# An antibody Fv on the helical face of a DUF721 domain

The target is a DUF721 domain-containing protein from Flavobacteriales, and the binder is an antibody Fv made of a VH and a VL chain.

Target: MSKRNSNQTTLKEAIDRLLQAYKLKGKMQELDIVSSWEQIMGRTIAKRTKDLYIKDKVLVVKLDSSVLREELQMGKSKIIELINQHAGEEVVNEIILK

Starting design: VH: QVHLQQSGAELMKPGASVKISCKATGYTFNSKFIEWVKQRPGHGLEWLGEIHPALNIKHYNEKFKGKATFTTDTSSNTAYMQLSSLTSEDSAVYYCSRYYVKDEHYYWGQGTSVTVSS VL: DIVMTQATPSIPVTPGESVSISCRSNKSLLDKDGINDLYWFLQRPGQSPRLLIFRASNRLSGVPDRFSGSGSGTAFTLRISRVEAADVGIYFCLQTLELPLTFGAGTKLELK

Folding the sequences together gives this model.
Amino acid sequence: MSKRNSNQTTLKEAIDRLLQAYKLKGKMQELDIVSSWEQIMGRTIAKRTKDLYIKDKVLVVKLDSSVLREELQMGKSKIIELINQHAGEEVVNEIILK
Amino acid sequence: QVHLQQSGAELMKPGASVKISCKATGYTFNSKFIEWVKQRPGHGLEWLGEIHPALNIKHYNEKFKGKATFTTDTSSNTAYMQLSSLTSEDSAVYYCSRYYVKDEHYYWGQGTSVTVSS
Amino acid sequence: DIVMTQATPSIPVTPGESVSISCRSNKSLLDKDGINDLYWFLQRPGQSPRLLIFRASNRLSGVPDRFSGSGSGTAFTLRISRVEAADVGIYFCLQTLELPLTFGAGTKLELK
Repeated sequence: MSKRNSNQTTLKEAIDRLLQAYKLKGKMQELDIVSSWEQIMGRTIAKRTKDLYIKDKVLVVKLDSSVLREELQMGKSKIIELINQHAGEEVVNEIILK
Repeated sequence: QVHLQQSGAELMKPGASVKISCKATGYTFNSKFIEWVKQRPGHGLEWLGEIHPALNIKHYNEKFKGKATFTTDTSSNTAYMQLSSLTSEDSAVYYCSRYYVKDEHYYWGQGTSVTVSS
Repeated sequence: DIVMTQATPSIPVTPGESVSISCRSNKSLLDKDGINDLYWFLQRPGQSPRLLIFRASNRLSGVPDRFSGSGSGTAFTLRISRVEAADVGIYFCLQTLELPLTFGAGTKLELK
């Protein structure tokens, strides 16, 4: 090991590793929410959900029921609470219903 | 561990209203629809509808809209169903039930008998 | 509304026999994920319904392996091998594909 400033290199490597772990943790939480959608919201909502994904803390939900879409629109803040309670931290801060 | 405890039997007169309770334990960390089911001899089981406690979303079987009204008290994890303008056709056992995805199980309350007599 | 039909209202049995209970729907119960939204329940006298089979063919934990579900789409069967006295009661199916949820009228299993 040829280190001239090994403490600075080691700190930079530790910071990079921490940032990579945060990115991986965030992706795992997003996948967990998507795979747990029925567990979080219940069968009726999950059954009418055609697709869902998270991008930049925005949950996008595609529904095949206009009535359910309107019902969920009125409860967006509560849905965000349920999702983040499931995750244990803020993974979602906005919802787009399509 | 999931348990649904319903209120006791009711003897009612025609034209009155009755409110049945269903207290849930063991699932407060997940939001789920709570369902209501009616059972009369000779008529089998009829789904009355469901309510989502956290979102206050209600879906009624159209046949019972206006007859049954669903409410919840989220602070006590209790669902309520009110039956209005009671007739002899409302004499039945009423169940609350809930599908819990995590263990793939349907949980049922013990049933509440409502008898409407003249 | 999806209509669920259990054509046989009652089946008399002798303990040790095998029986099959039929359930049909007027619409396919396959959902968007290829899962049949069909459930089987047993209700013993004086008791609440008890789930036996979920999603057409999956036995609930704690249900004896002599119970099995089969079928897809519009036709489903609950098979009970080596019937016991404790199996007496009413068996009914439930569809959960669409609201309102609808039950079959039930098939009573009773001892001869």

Residues are numbered sequentially along each chain shown, not by an antibody numbering scheme.

## The site

Everything here was computed, not measured: the structures are models, and each change in binding is a structure prediction model's judgement of that variant's interface. Whether any of these designs binds in reality is unknown.

The modelled site is mostly helical. R43 and T44 lie near its middle, E38 and Q39 to one side, K47 further along, and E71, K78, I79 and L82 come from other helical segments. In the starting design, VH did most of the work. E35 formed a salt bridge with R43, Y99 and Y106 lay against that same arginine, E50 hydrogen-bonded to T44, and H52 reached the backbone of M41. VL added D31 and D37, both in salt bridges with K47, and R55, paired with E38.

Each step below was made on the best design so far and compared with it.

## The CDR-H3 tip and CDR-L3

The first step was the VH swap V101A, at the tip of CDR-H3. It is expected to enhance affinity, and it was carried forward. V101 had packed against the target's E38, and A101 kept that contact with a smaller side chain. A likely reason is that less greasy bulk suits a charged neighbor better.

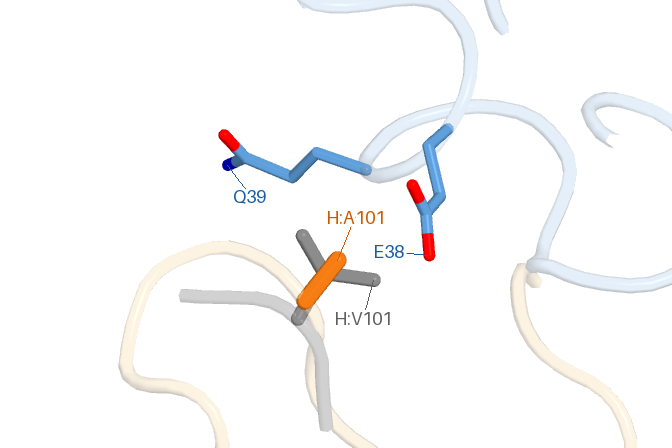
VH V101A beside target residues E38 and Q39, with the old side chain in gray, the new one in orange and the target in blue. These views use one predicted model apiece and draw its polar contacts as dashes; the text follows the consensus of the predictions, so the two can differ.

Next came L99D in CDR-L3 of VL. This swap is expected to reduce affinity greatly, so the best design so far stood. L99 had packed on T44, whereas D99 formed a salt bridge with R43. VH E50 also paired with R43, but Y99 lost its packing there, Y106 its hydrogen bond, and H52 its bond to the backbone of M41. The new acid probably competed for an arginine that was already well used.

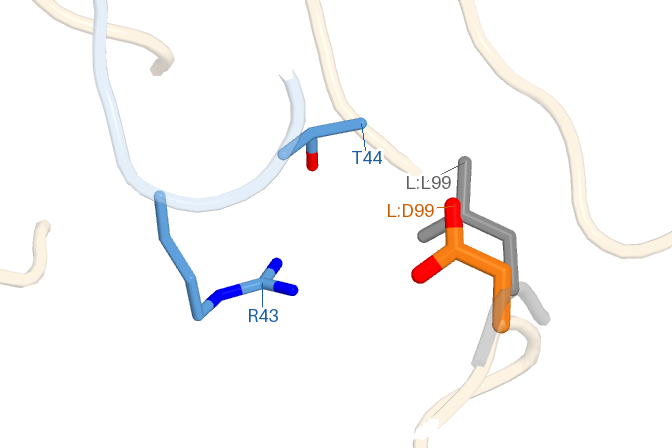
VL L99D beside target residues R43 and T44.

The following step joined VH Y106S + VL L99F. Together they are expected to reduce affinity greatly, and neither was kept. Y106 had both packed on R43 and hydrogen-bonded to it, while L99 had packed on T44. The model could not place the variant reliably, so its new contacts cannot be read. Serine lacks the ring that covered R43, which may have contributed, but the pair does not show which swap did the harm.

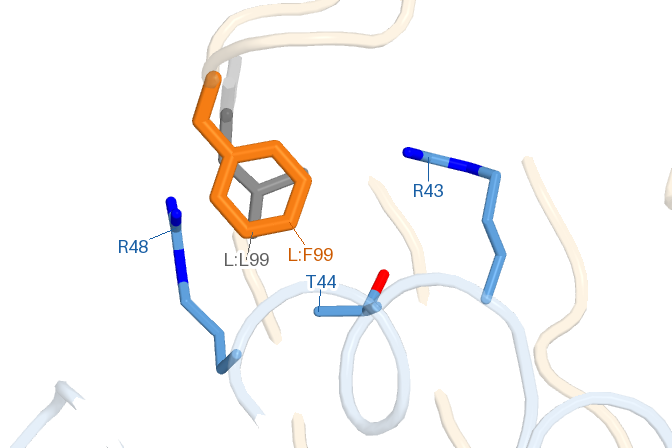
VL L99F, from the paired step, beside target residues R43, T44 and R48.

## The light-chain flank and the base of CDR-H3

VH N30L + VL R55N paired a CDR-H1 swap with one in CDR-L2. Affinity is expected to stay about the same, and the best design so far was left as it was. N30 had only grazed L82, and L30 found no lasting contact. R55 had formed a salt bridge with E38, which N55 could not replace, though VL K32 gained a hydrogen bond to the backbone of T49. The R55 salt bridge may therefore matter little, unless something else made up for its loss.

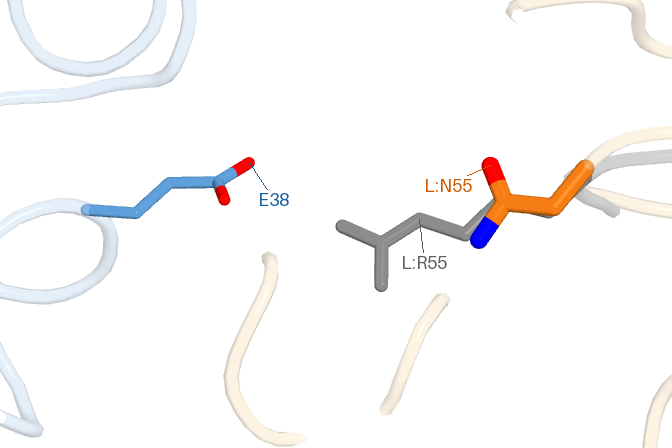
VL R55N, from the paired step, beside target residue E38.

The VL swap Y39W, in CDR-L1, is also expected to leave affinity essentially unchanged, and it was not adopted. Both the tyrosine and the larger tryptophan made only slight contact with R43. With so little touching the target, a change of aromatic ring probably had little to act on.

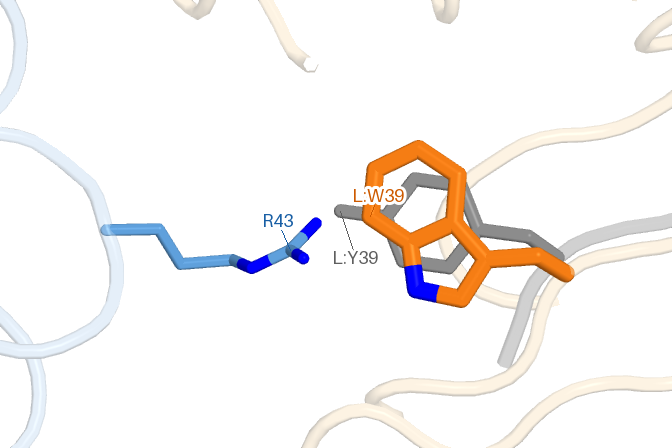
VL Y39W beside target residue R43.

VH Y106A + VL K32R came next. A large loss of affinity is expected from the pair, which was dropped. A106 had no lasting contact in place of the tyrosine's packing and hydrogen bond on R43. In CDR-L1, K32 had lightly touched A46, K47, T49 and K50; R32 gained a hydrogen bond to the backbone of K47 and a salt bridge with D64, but sat close to the like-charged R48. H52 also lost its bond to the backbone of M41, and VH K102 its packing on Q39. The missing aromatic ring is a plausible cause, though the two swaps were not separated.

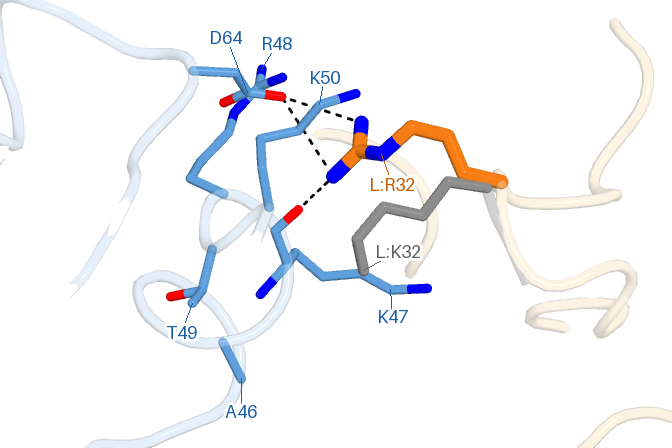
VL K32R, from the paired step, beside target residues A46, K47, R48, T49, K50 and D64.

Y99L in VH tested the other CDR-H3 tyrosine facing R43. It is expected to reduce affinity greatly, and Y99 stayed. L99 barely met the arginine that Y99 had packed against, and Y106 lost both its packing and its hydrogen bond there. An aromatic ring can sit favorably against a positive charge in a way leucine cannot, which probably explains much of the loss.

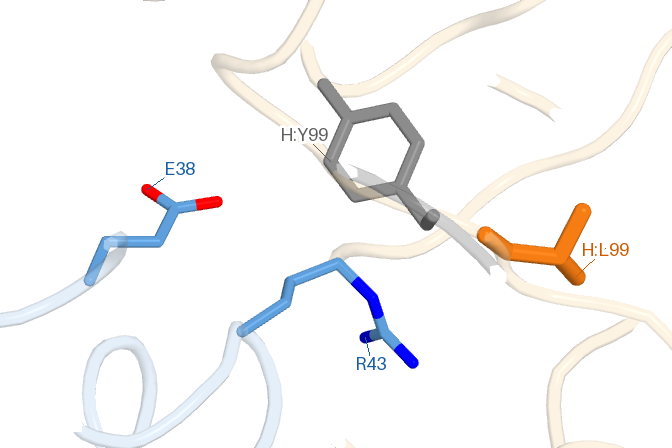
VH Y99L beside target residues E38 and R43.

## The CDR-H3 tip beside Q39

At K102E, a VH residue near the tip of CDR-H3 went from positive to negative. This swap is expected to enhance affinity, and it joined V101A in the best design so far. The contacts do not explain the gain, since lysine and glutamate both packed on Q39. One possibility is that a negative charge better suits a site containing R43 and K47.

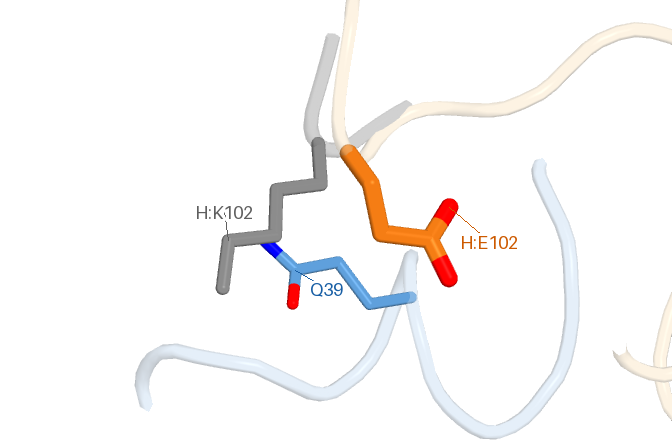
VH K102E beside target residue Q39.

VH E102H + Y106D changed that position together with the base of the loop. The pair is expected to reduce affinity greatly, so E102 and Y106 remained. H102 only brushed E38 in place of the packing on Q39, and D106 held no steady contact, even though its charge is opposite to that of R43. Y99 turned to E38, packing on it and hydrogen-bonding to it, and H59 packed on T44. Against this, E50 lost its packing on T44 and H52 its bond to the backbone of M41. Losing the Y106 ring again offers a reasonable explanation, but the share due to H102 is unknown.

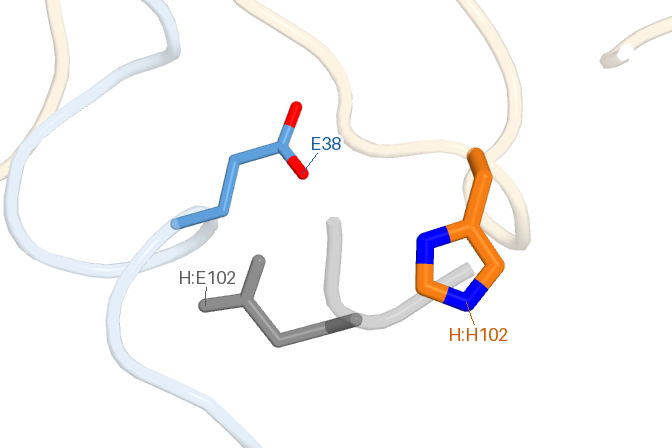
VH E102H, from the paired step, beside target residue E38, with the old binder laid onto the new pose.

## CDR-H1 and the center of CDR-H2

The VH swap S31N, in CDR-H1, is expected to make no real difference to affinity, and S31 was retained. The serine had lightly touched Q39, I40, M41, G42 and L82. N31 made a hydrogen bond to the backbone of Q39, VL K32 bonded to the backbone of T49, and the backbone of VL L97 bonded to R48. Polar contacts at this edge may simply add little, perhaps because water can satisfy the same groups.

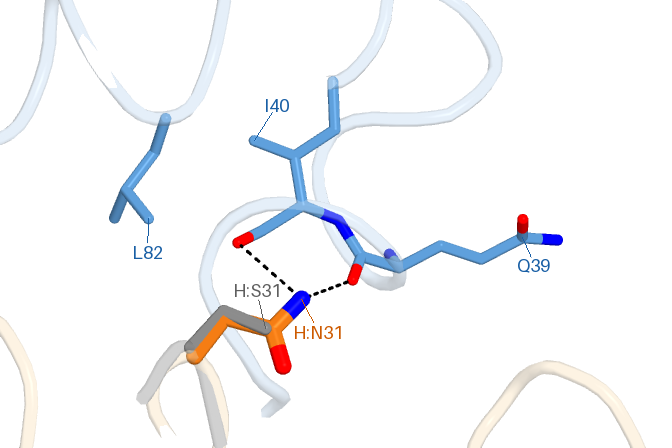
VH S31N beside target residues Q39, I40 and L82.

E50V changed a VH residue in CDR-H2, near the center of the site. A large drop in affinity is expected, and the swap was rejected. E50 had hydrogen-bonded to T44 and packed on it. The model gave no dependable position for the valine variant, but valine's side chain has neither a charge nor a hydrogen-bonding group, which probably counts against it here.

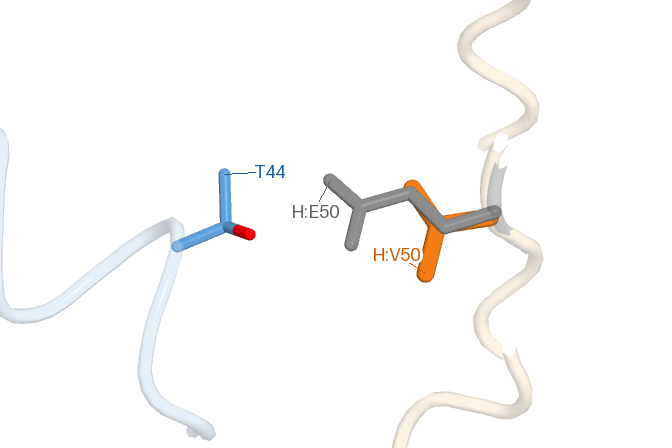
VH E50V beside target residue T44, with the variant laid onto the earlier design's pose.

VH E50K + I57T altered two CDR-H2 positions at once. Together they are expected to reduce affinity greatly, and both were discarded. Besides the loss of E50, the step removed I57, which had packed on E71. Here too the new placement was unreliable. A lysine near R43 would bring like charges together, a likely problem, but T57 may have contributed as well.

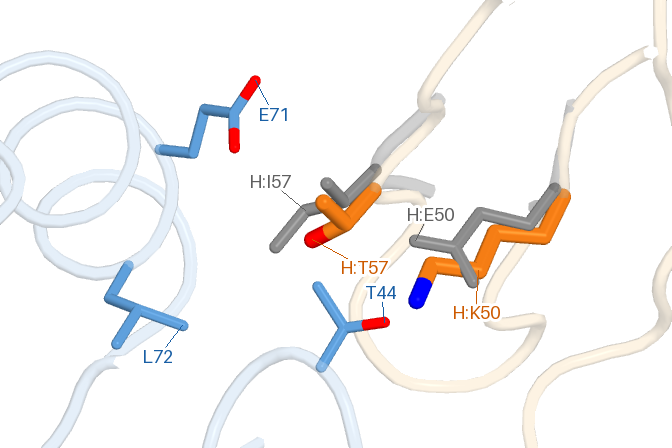
VH E50K + I57T beside target residues T44, E71 and L72, with the variant laid onto the earlier design's pose.

E50N, tried alone in VH, is likewise expected to reduce affinity greatly, and it went no further. N50 kept the hydrogen bond to T44 but not the packing. E35 lost its salt bridge with R43, and H59 its hydrogen bond to E71. Keeping the T44 bond was evidently not enough in the model, which suggests that the negative charge of E50 matters too.

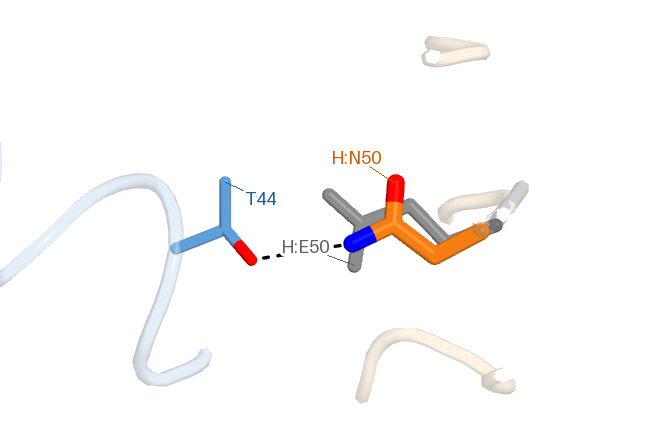
VH E50N beside target residue T44.

## Around R43, K47 and T44

The VH swap Y106R is expected to reduce affinity greatly, and the tyrosine was kept. R106 had no stable contact with the target, and E35 lost its salt bridge with R43. Repulsion between two arginines, along with the lost ring, is a natural explanation. This step changed Y106 alone, so the loss belongs to that position.

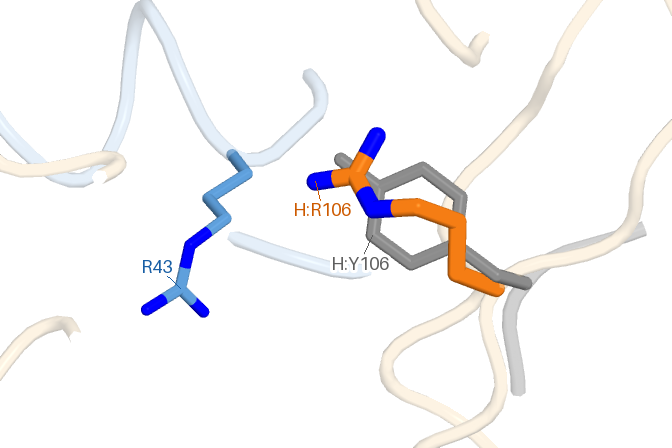
VH Y106R beside target residue R43.

With L97Y in CDR-L3 of VL, affinity is expected to hold about level, and L97 was left in place. The leucine had only grazed R48, and the tyrosine merely skimmed K47 and R48. The new ring probably sat too far out to engage the target.

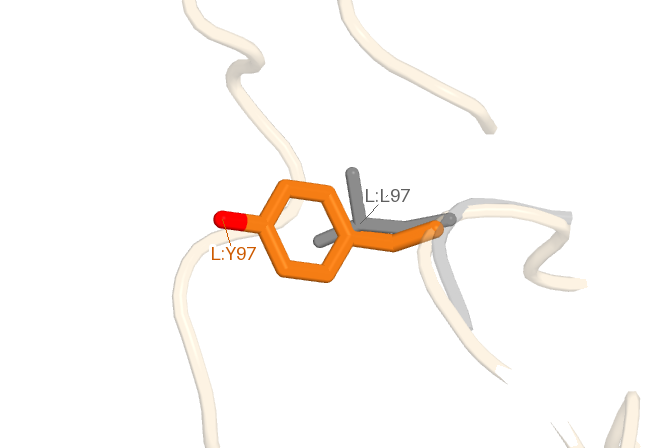
VL L97Y, where no target residue is close enough to be drawn.

E50H returned to the center of CDR-H2 in VH. It is expected to reduce affinity, plainly but less severely than the other swaps tried there, and E50 stayed. H50 still packed on T44 but lost the hydrogen bond, and the salt bridge between E35 and R43 disappeared. Histidine is polar but lacks glutamate's negative charge, which fits the loss.

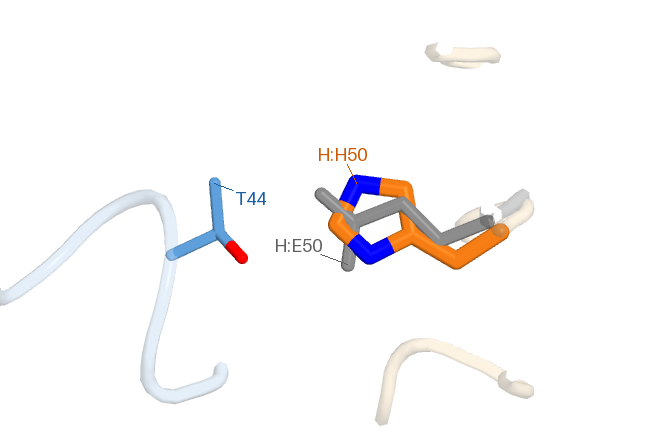
VH E50H beside target residue T44.

## CDR-H1 and CDR-H2 over I40 and L82

VH K32G + A54G placed a glycine in each of two neighboring loops. The pair is expected to enhance affinity, and both swaps were carried forward. K32 had hydrogen-bonded to the backbone of Q39; G32 instead formed a backbone-to-backbone hydrogen bond with I40. A54 had packed on K78 and L82, which G54 barely reached. Elsewhere, S31 packed on I40, F33 packed on G42, and H52 bonded to the backbone of I40, while E50 lost its packing on T44. Smaller residues may have let the loops settle closer, but the contribution of each glycine is unresolved.

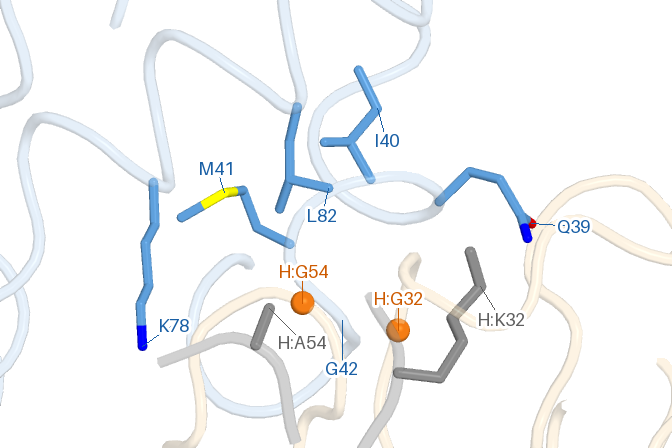
VH K32G + A54G beside target residues Q39, I40, M41, G42, K78 and L82.

VH E50R + VL L101F joined the center of CDR-H2 to CDR-L3. The two are expected to reduce affinity greatly, so neither entered the best design so far. E50 had hydrogen-bonded to T44, and L101 had lightly touched R43. The model settled on no trustworthy placement for the variant. An arginine facing R43 would again set like charges against each other, while the effect of F101 cannot be separated.

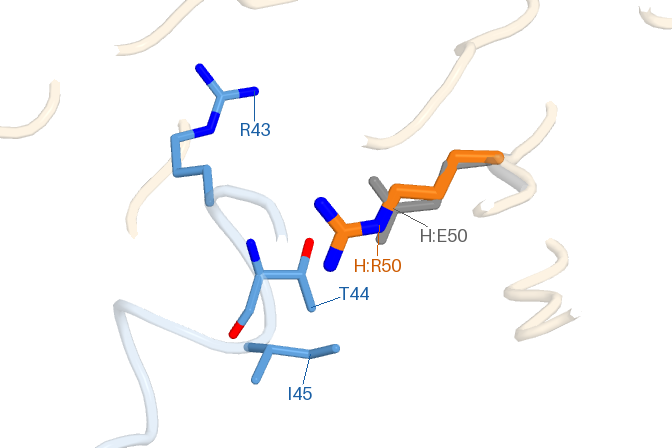
VH E50R, from the paired step, beside target residues R43, T44 and I45, with the variant laid onto the earlier design's pose.

## The final design

The overall best design carries four VH swaps, K32G + A54G + V101A + K102E, and an unchanged VL. Its affinity is predicted to be far better than that of the starting design.

Final design: VH: QVHLQQSGAELMKPGASVKISCKATGYTFNSGFIEWVKQRPGHGLEWLGEIHPGLNIKHYNEKFKGKATFTTDTSSNTAYMQLSSLTSEDSAVYYCSRYYAEDEHYYWGQGTSVTVSS VL: DIVMTQATPSIPVTPGESVSISCRSNKSLLDKDGINDLYWFLQRPGQSPRLLIFRASNRLSGVPDRFSGSGSGTAFTLRISRVEAADVGIYFCLQTLELPLTFGAGTKLELK

In its model, E35, Y99 and Y106 all engage R43, and E50 hydrogen-bonds to T44. A101 and E102 pack on Q39 and bond to it through their backbones.

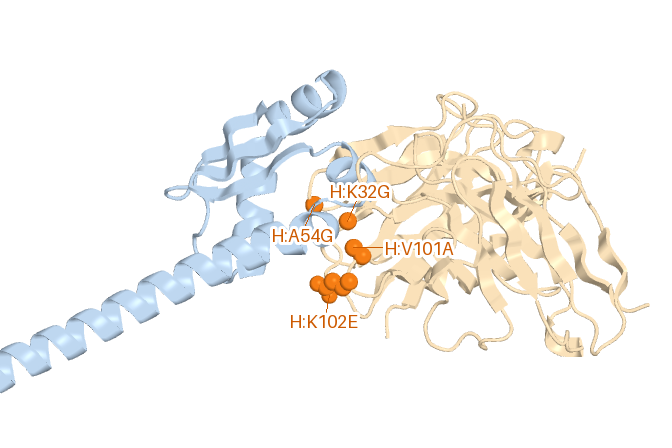
The whole final complex, with the target in pale blue, the binder in pale orange, and the side chains that differ from the start as orange spheres.

## What this target wants from a binder

The predictions favor a binder built around R43. VH Y99 and Y106 should stay aromatic: leucine at 99 and arginine at 106 each cost a great deal alone, and every pair that removed Y106 also did badly. VH 50 calls for glutamate. Valine, asparagine and histidine were all predicted to be worse by themselves, and lysine and arginine fared badly in pairs, so a negative charge beside T44 and R43 looks important.

At the CDR-H3 tip, the predictions favor a small residue at VH 101 and glutamate at 102, although the contacts leave the second preference largely unexplained. Glycines at VH 32 and 54 helped as a pair, with their separate effects unknown. In VL, L99 should not become aspartate; phenylalanine there was tried only alongside the loss of Y106, so it remains an open question.

The edges look more forgiving. VH S31 and VL Y39 and L97 each accepted a swap with little predicted effect, and VL R55 did so in a pair. Changes there seem less promising than protecting the center. Above all, avoid placing positive charge against R43, and do not count a new hydrogen bond or salt bridge as progress if it disturbs the contacts already holding that arginine.